# Tuning a nanobody against ribonuclease P protein component 1

A phenylalanine on a strand, set among leucines and isoleucines, was the landmark of this site on archaeal ribonuclease P protein component 1. Helices and loops rich in lysine and arginine supplied much of the remaining surface.

Target sequence: MEFNKKRLAISELIGLDVKIIESENRLNMGIKGKIIDETKNMFIIKTKETRKKIIKDQCVFEFKFNGKNIQINGKSLSVRPEERIKQR

Starting nanobody (VHH): EVQLVESGGGLVQPGGSLTLSCAASGSIRFIFASAWYRQAPGKKRELVAGISVLGRTSYMDSVKGRFTISRDNAKNSVYLQMNSLRAEDTAVYYCAALILRNSPDNMAKSYWGQGTLVTVSS

Co-folded model of the target and the binder:
């Protein structure tokens, strides 16, 4: 598997609206906003008030896309964007 | 289970065009990202083009301006329009995607198709 900047762009989640619907850290419950940055282990989510650093694998996220609410376990997103589509 | 099936490959003359299609079927809840890779004989597999959930696209340098990736979310399909084809574009083209299955664990995984051969004869 080869690293490439172009692969980073194709699996990026930056710009998605998101809500935290489950979290090991109860202070994160109900946080909603837009993903403005991400790393291997974290999203940076901009809310109306501030920016929150959220550990992906502690949370279940709800994304809204095309009128659908899509729930995903953050553990499956705890990989760098460029590594999410792995060669077999 | 989830399957990706490519189609549209074939033999084409230099300067010609082909459209590759990739249809995802099975127990699919959501597709986060899709990409086309290619592998020529004796070479490593390389990323050709990708498209994110928000429609952001990315291309390898040698295909920019000639290839266009697109998707149809209602059909769980991704396409690669290939124009101005050259001999060096000859390869097996693979569709790949990051997919959330209908499963209780809500875990996304990567899936690959079996490939479709594109031959550009000089």
């Amino acid at each position: 598997m080869e690293f490439n900047k172009k692969r980073l762009a194709i699996s990026e989640l930056i710009g998605l609206d998101v809500k935290i619907i489950e979290s090991e850290n109860r202070l994160n419950m109900g946080i909603k906003g837009k993903i403005i940055d991400e790393t291997k282990n974290m999203f940076i989510i901009k809310t109306k008030e501030t920016r929150k650093k959220i550990i992906k694998d502690q949370c279940v996220f709800e994304f809204k896309f095309n009128g659908k609410n899509i729930q995903i376990n953050g553990k499956s997103l705890s990989v760098r964007p460029e590594e999410r589509i792995k060669q077999r | 289970e989830v399957q990706l099936v490519e189609s549209g490959g074939g033999l084409v003359q230099p300067g010609g065009s082909l459209t590759l299609s990739c249809a995802a079927s099975g127990s699919i809840r959501f597709i986060f990202a899709s990409a086309w890779y290619r592998q020529a004989p004796g070479k490593k597999r390389e990323l050709v083009a990708g498209i994110s959930v928000l429609g952001r696209t990315s291309y390898m340098d040698s295909v920019k301006g000639r290839f266009t990736i697109s998707r149809d979310n209602a059909k769980n399909s991704v396409y690669l329009q290939m124009n101005s084809l050259r001999a060096e574009d000859t390869a097996v083209y693979y569709c790949a995607a990051l997919i959330l299955r209908n499963s209780p664990d809500n875990m996304a995984k990567s899936y690959w198709g079996q490939g479709t051969l594109v031959t550009v004869s000089s």

All structures and outcomes here were predicted by computer, and none was tested experimentally. Each step compared a variant with the incumbent, the best design up to that point. Numbering runs sequentially along each chain and follows no antibody scheme.

## The strand face and the residues around CDR1

Step 1 tried F32P, and predicted affinity was much lower. Phe32 in the binder's CDR1 had rested against target Ile72, whereas the proline variant could not be placed reliably. Proline removes the aromatic ring and constrains the backbone, and either change may have hurt.

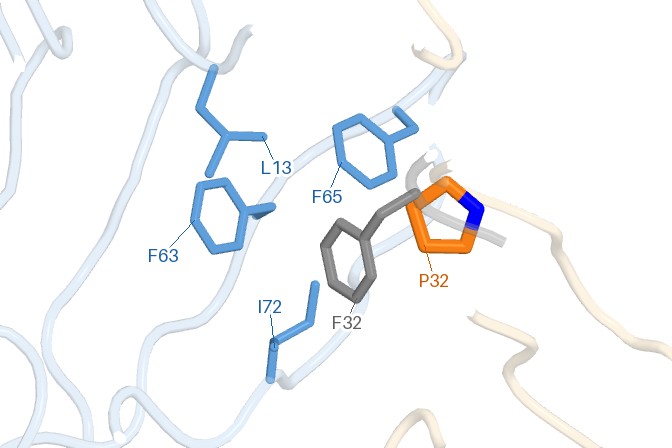
F32P near target Leu13, Phe63, Phe65 and Ile72, with the old side chain in gray, the new one in orange and target residues in blue. Only one of the repeated predictions is pictured each time, with dashes for its possible hydrogen bonds; the description keeps to bonds found in a majority of the models.

In step 2, S34T gave higher predicted affinity and joined the incumbent. Neither serine nor threonine kept steady contact with the target, so the contacts did not explain the gain. Threonine's branched side chain may have steadied the local backbone.

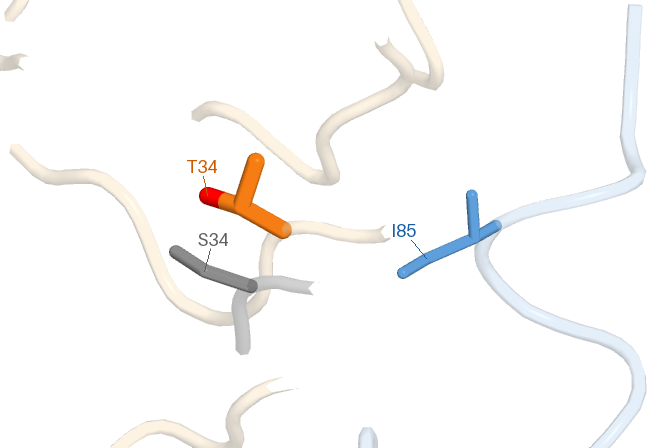
S34T, shown with target Ile85.

Predicted affinity was lower with A35S in step 3. Binder Ala35 had grazed target Ile10 and Ile85, while serine reached only Ile85, and binder Leu47 also lost its packing against target Ile10. A hydroxyl probably suited these nonpolar neighbors less than a methyl did.

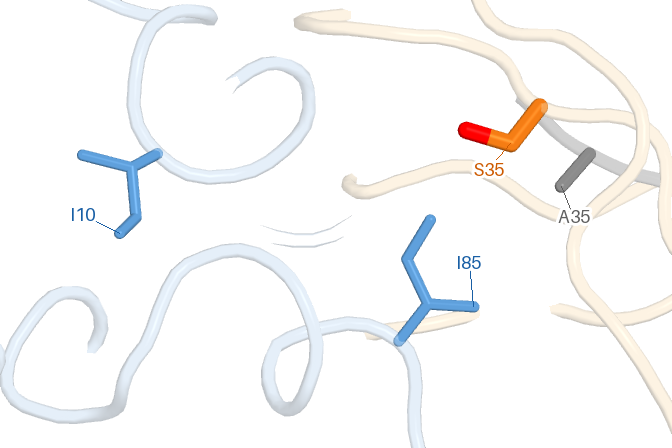
A35S beside target Ile10 and Ile85.

## CDR3 and the hydrophobic surfaces

Step 4 introduced A97D, with far lower predicted affinity. Ala97, at the base of the binder's CDR3, had brushed target Ile85. Aspartate made no lasting contact and the pose shifted: binder Leu98 gained packing on target Ile10 and Ile85, but binder Asn106 left target Gln71. A charge may have been hard to accommodate here.

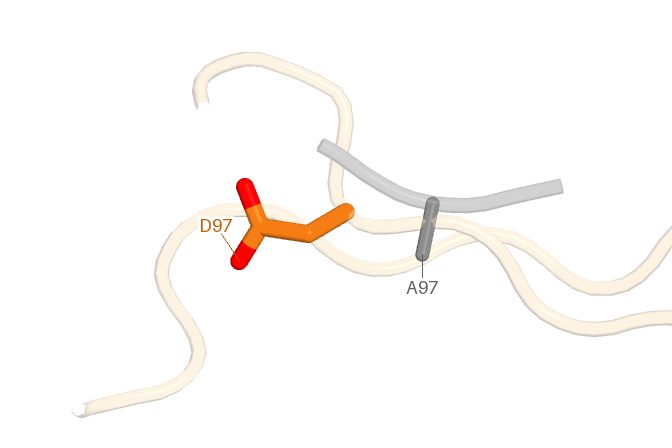
A97D, with no target residue close enough to draw.

For I51F+L98M+S110Y in step 5, predicted affinity was also much lower. Binder Ile51 had lightly touched target Ile10, while binder Leu98 and Ser110 had engaged target Arg84 and Ile85. No dependable pose emerged. Added bulk was a plausible cause, but no single swap could be blamed.

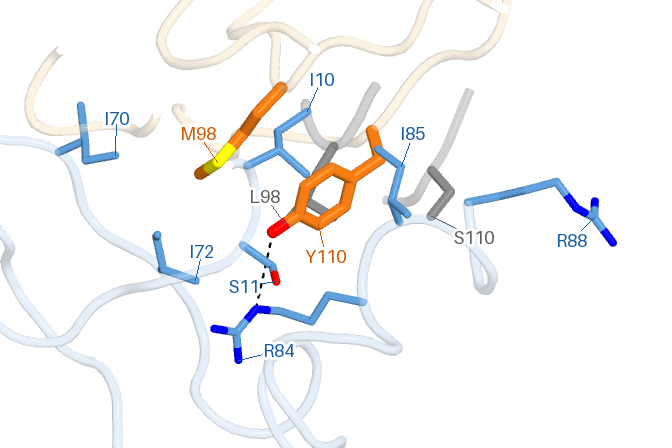
S110Y and L98M among target Ile10, Ser11, Ile70, Ile72, Arg84, Ile85 and Arg88.

Step 6, F30R, left predicted affinity far lower. The binder's Phe30 ring had lain against target Phe65 and Ile70, and with arginine the placement became uncertain. A flexible, charged side chain was probably a poor cover for that hydrophobic patch.

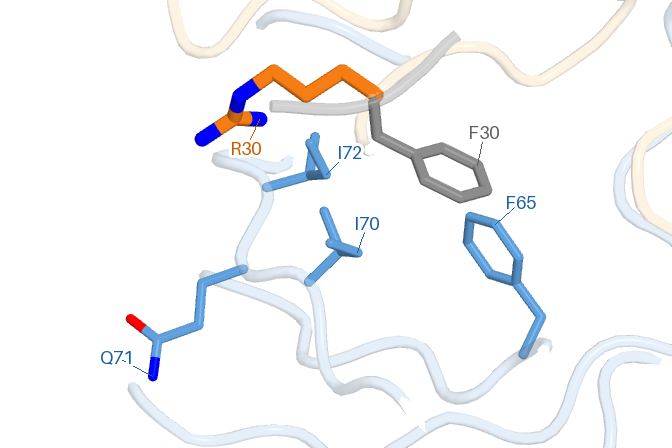
F30R facing target Phe65, Ile70, Gln71 and Ile72.

## The N-terminal helix and the edges of the site

With S58A in step 7, predicted affinity was essentially unchanged, and the incumbent stayed. Ser58 in the binder's CDR2 had leaned on target Arg7, and alanine leaned on target Lys6 instead, apparently an even trade.

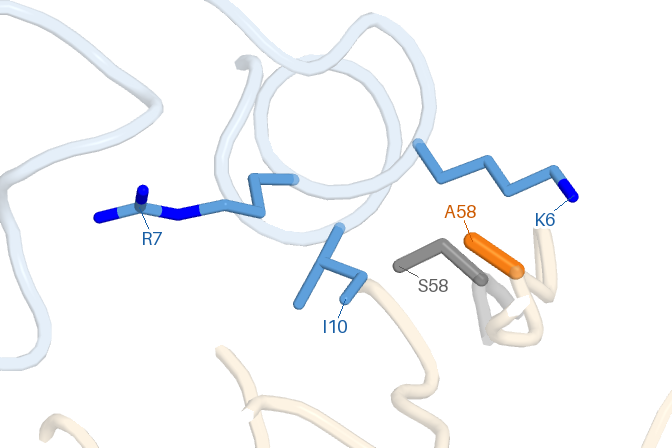
S58A near target Lys6, Arg7 and Ile10.

Step 8 combined A35F+D105N+S110Q and yielded much lower predicted affinity. Binder Ala35 had sat close to target Ile10 and Ile85, and binder Asp105 had skimmed target Asn73. Binder Ser110 had hydrogen-bonded to the backbone of target Arg84. The variant had no convincing pose, perhaps because two small residues grew, though the three effects could not be separated.

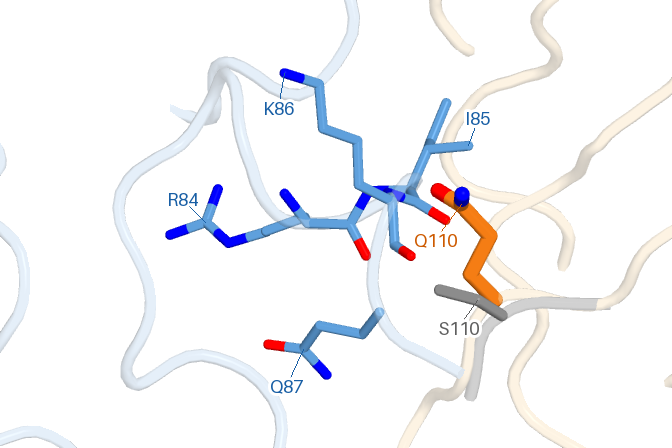
S110Q laid onto the earlier design's pose, with target Arg84, Ile85, Lys86 and Gln87.

R29D, in step 9, lowered predicted affinity. Binder Arg29 had only grazed target Ile70 and Gln71, whereas Asp29 formed a salt bridge and a backbone hydrogen bond with target Lys68. These contacts did not explain the loss. Exposed charge pairs compete with water, so a new salt bridge need not bring a net gain.

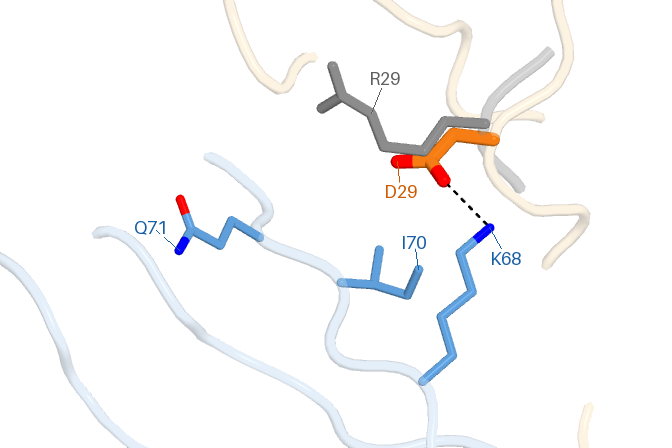
R29D alongside target Lys68, Ile70 and Gln71.

Step 10 tested Y59R, which left predicted affinity about level and was not kept. Neither side chain held a steady target contact, consistent with a tolerant CDR2 position.

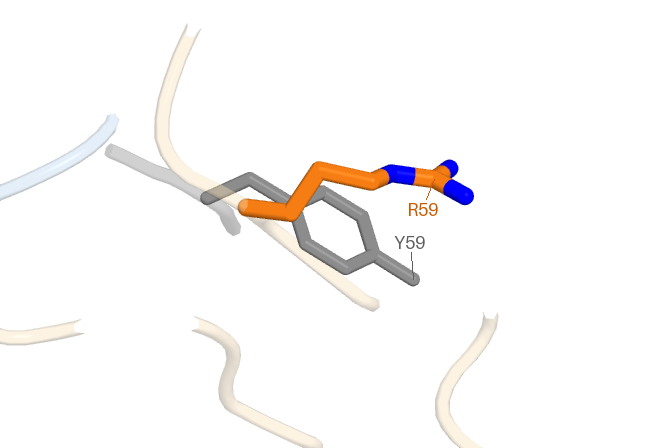
Y59R, with no target residue near enough to show.

## CDR2, CDR3 and the surfaces beneath them

Predicted affinity hardly moved with L54F in step 11, so leucine stayed. Binder Leu54 had contacted target Leu16, and phenylalanine added target Gly15 and Phe65. Either hydrophobic residue seemed to serve, and the wider footprint brought no clear benefit.

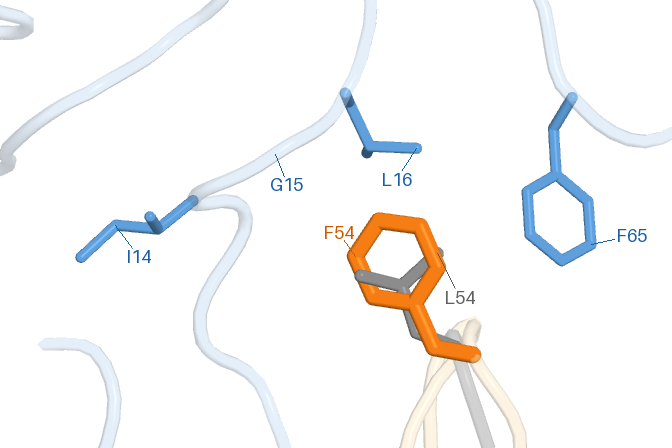
L54F with target Ile14, Gly15, Leu16 and Phe65.

In step 12, S110D made predicted affinity far lower. Binder Ser110 had nestled against target Ile85 while bonding to the backbone of target Arg84, and the aspartate variant found no reliable pose. Charged aspartate cannot donate a hydrogen bond as serine can. Tyrosine and glutamine can, however, so limited room was a simpler inference across all three variants, although those two came with other swaps.

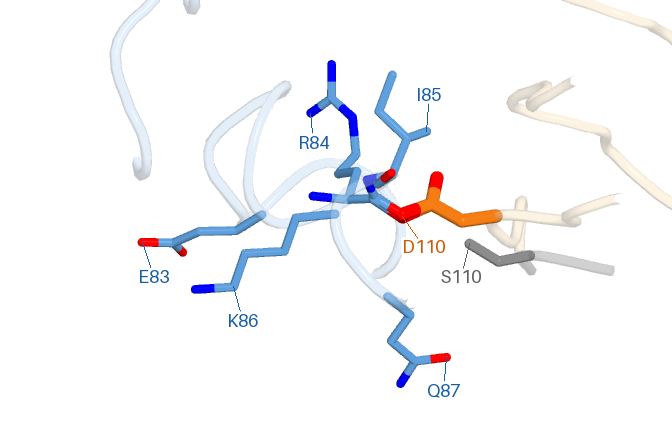
S110D beside target Glu83, Arg84, Ile85, Lys86 and Gln87.

Step 13 brought F30L+G50W+N106L and much lower predicted affinity. Binder Phe30 had covered target Phe65 and Ile70, and binder Gly50 had just reached target Ile10. Binder Asn106 had lain along target Gln71 and Ile72, pairing backbone to backbone with Asn73. The new complex could not be modelled with confidence, and any of the swaps might have been responsible.

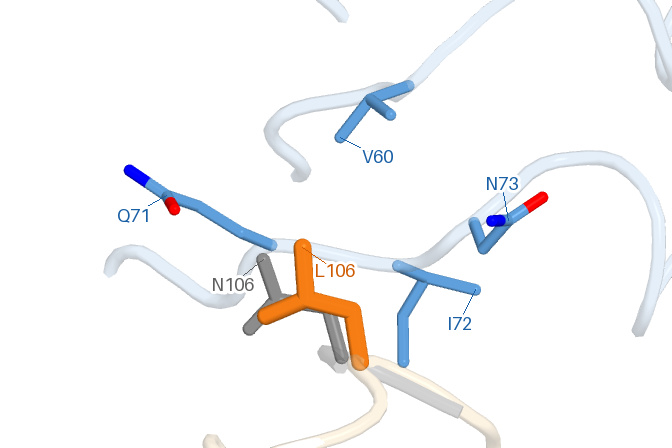
N106L near target Val60, Gln71, Ile72 and Asn73.

After S52L in step 14, predicted affinity was lower. Binder Ser52 had made light contact with target Ala9 and Ile10. Leucine pressed against both and against target Glu12, but binder Ala33 lost its contact with target Ser11. The larger side chain may have propped the surfaces apart.

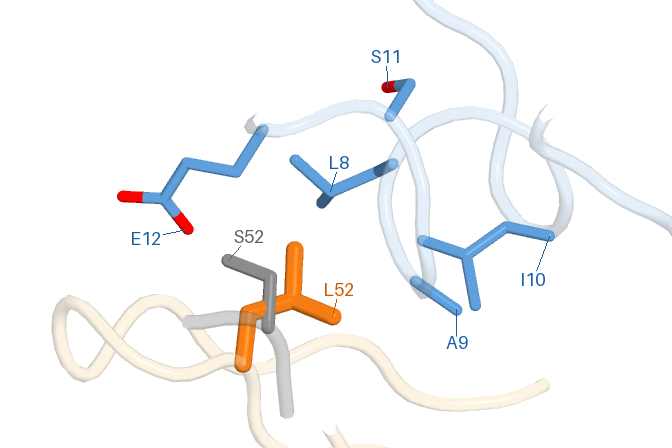
S52L with target Leu8, Ala9, Ile10, Ser11 and Glu12.

## Around target Ile72 and Ile85

Step 15 applied T34S+S103T+A108L, and predicted affinity was higher, making this variant the incumbent. Binder Leu108 kept alanine's backbone hydrogen bond to target Ser76 and added packing against target Ile72. Binder Ser34 brushed target Ile10 and Ile85, and binder position 103 had no steady contact before or after.

Elsewhere, binder Ala96 and Leu98 gained packing on target Ile85, while binder Ser110 lost its bond to target Arg84. Better hydrophobic coverage was a plausible explanation, but no swap could be credited alone.

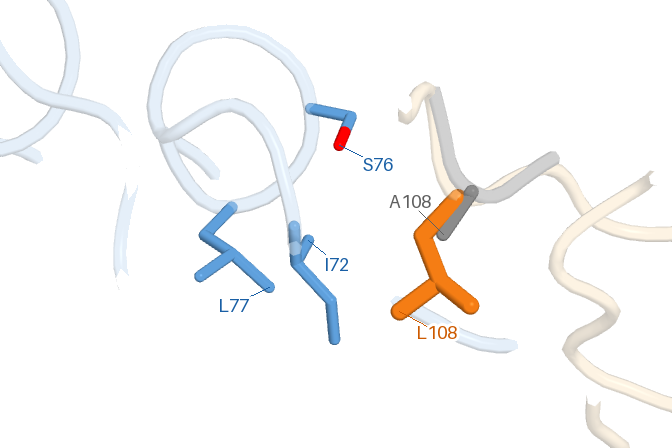
A108L beside target Ile72, Ser76 and Leu77.

S34T in step 16 raised predicted affinity further and was carried forward. Binder Thr34 only grazed target Ile10, and binder Ser110 lost a hydrogen bond to the backbone of target Gln87, so the contacts again offered no explanation. Threonine had now outranked serine in two backgrounds, suggesting a benefit within the nanobody itself.

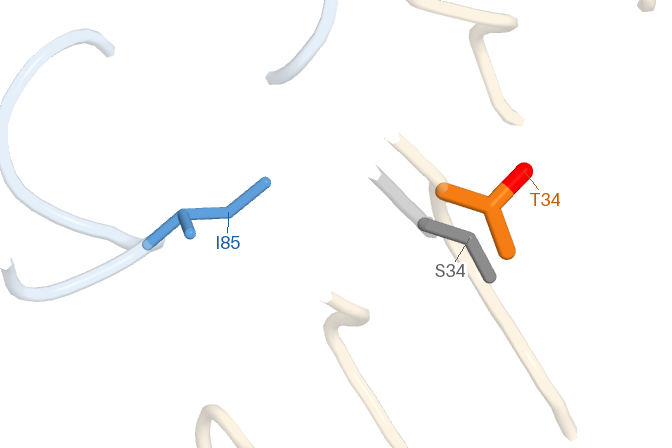
S34T, drawn with target Ile85.

Step 17 tried R29K, and predicted affinity was much the same, so arginine stayed. Binder Arg29 had been in slight contact with target Lys68. Lysine kept the positive charge without any steady contact, and binder Leu47 lost its packing on target Arg7 at no evident cost.

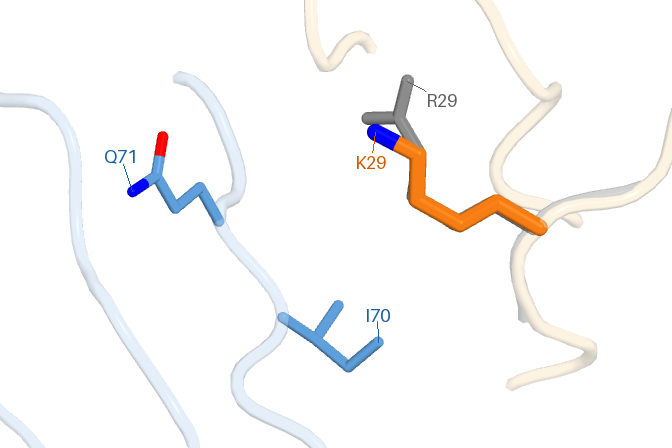
R29K near target Ile70 and Gln71.

## The interface as a whole

The best design was the incumbent from step 16. It differed from the start by S34T+S103T+A108L and had much higher predicted affinity, with a confidently modelled interface.

Final nanobody: EVQLVESGGGLVQPGGSLTLSCAASGSIRFIFATAWYRQAPGKKRELVAGISVLGRTSYMDSVKGRFTISRDNAKNSVYLQMNSLRAEDTAVYYCAALILRNTPDNMLKSYWGQGTLVTVSS

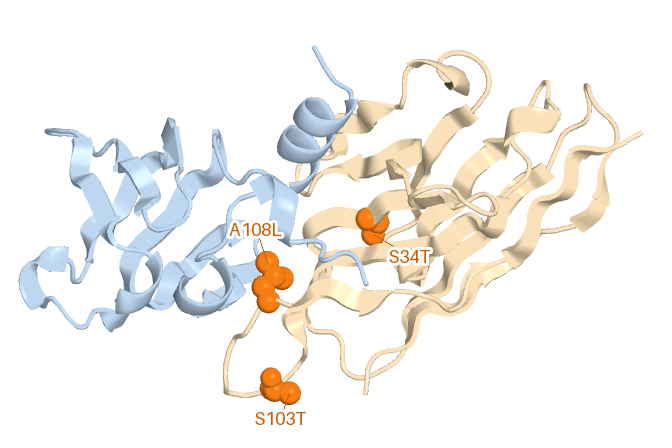
The final complex, with the target in pale blue, the binder in pale orange and the side chains changed by S34T+S103T+A108L as orange spheres.

The predictions favored a hydrophobic cover for target Phe65 and its neighbors Leu13, Leu16, Ile70 and Ile72. The binder supplied it with aromatic Phe30 and Phe32, aliphatic Val53, and leucine or phenylalanine at position 54. Binder Asn106, Met107 and Leu108 followed the target from Gln71 to Ser76 through packing and backbone hydrogen bonds. Leu108 and Thr103 were favored only as a pair, and the leucine's contact with target Ile72 did not persist in the final model.

Target Ile85 formed another hub, surrounded by binder Tyr37, Leu98, Trp112 and a small, neutral Ser110. The last two also hydrogen-bonded to the backbone of target Lys86. On the N-terminal helix, target Ile10 met binder Leu47 and Ser52, and target Lys6 paired with binder Asp61.

Within the binder, the predictions preferred threonine at 34, alanine at 35 and 97, and serine at 52 and 110. They disfavored arginine at 30, proline at 32, serine at 35 and a bulky leucine at 52. Despite the site's many positive charges, they also disfavored aspartate at 29, 97 and 110.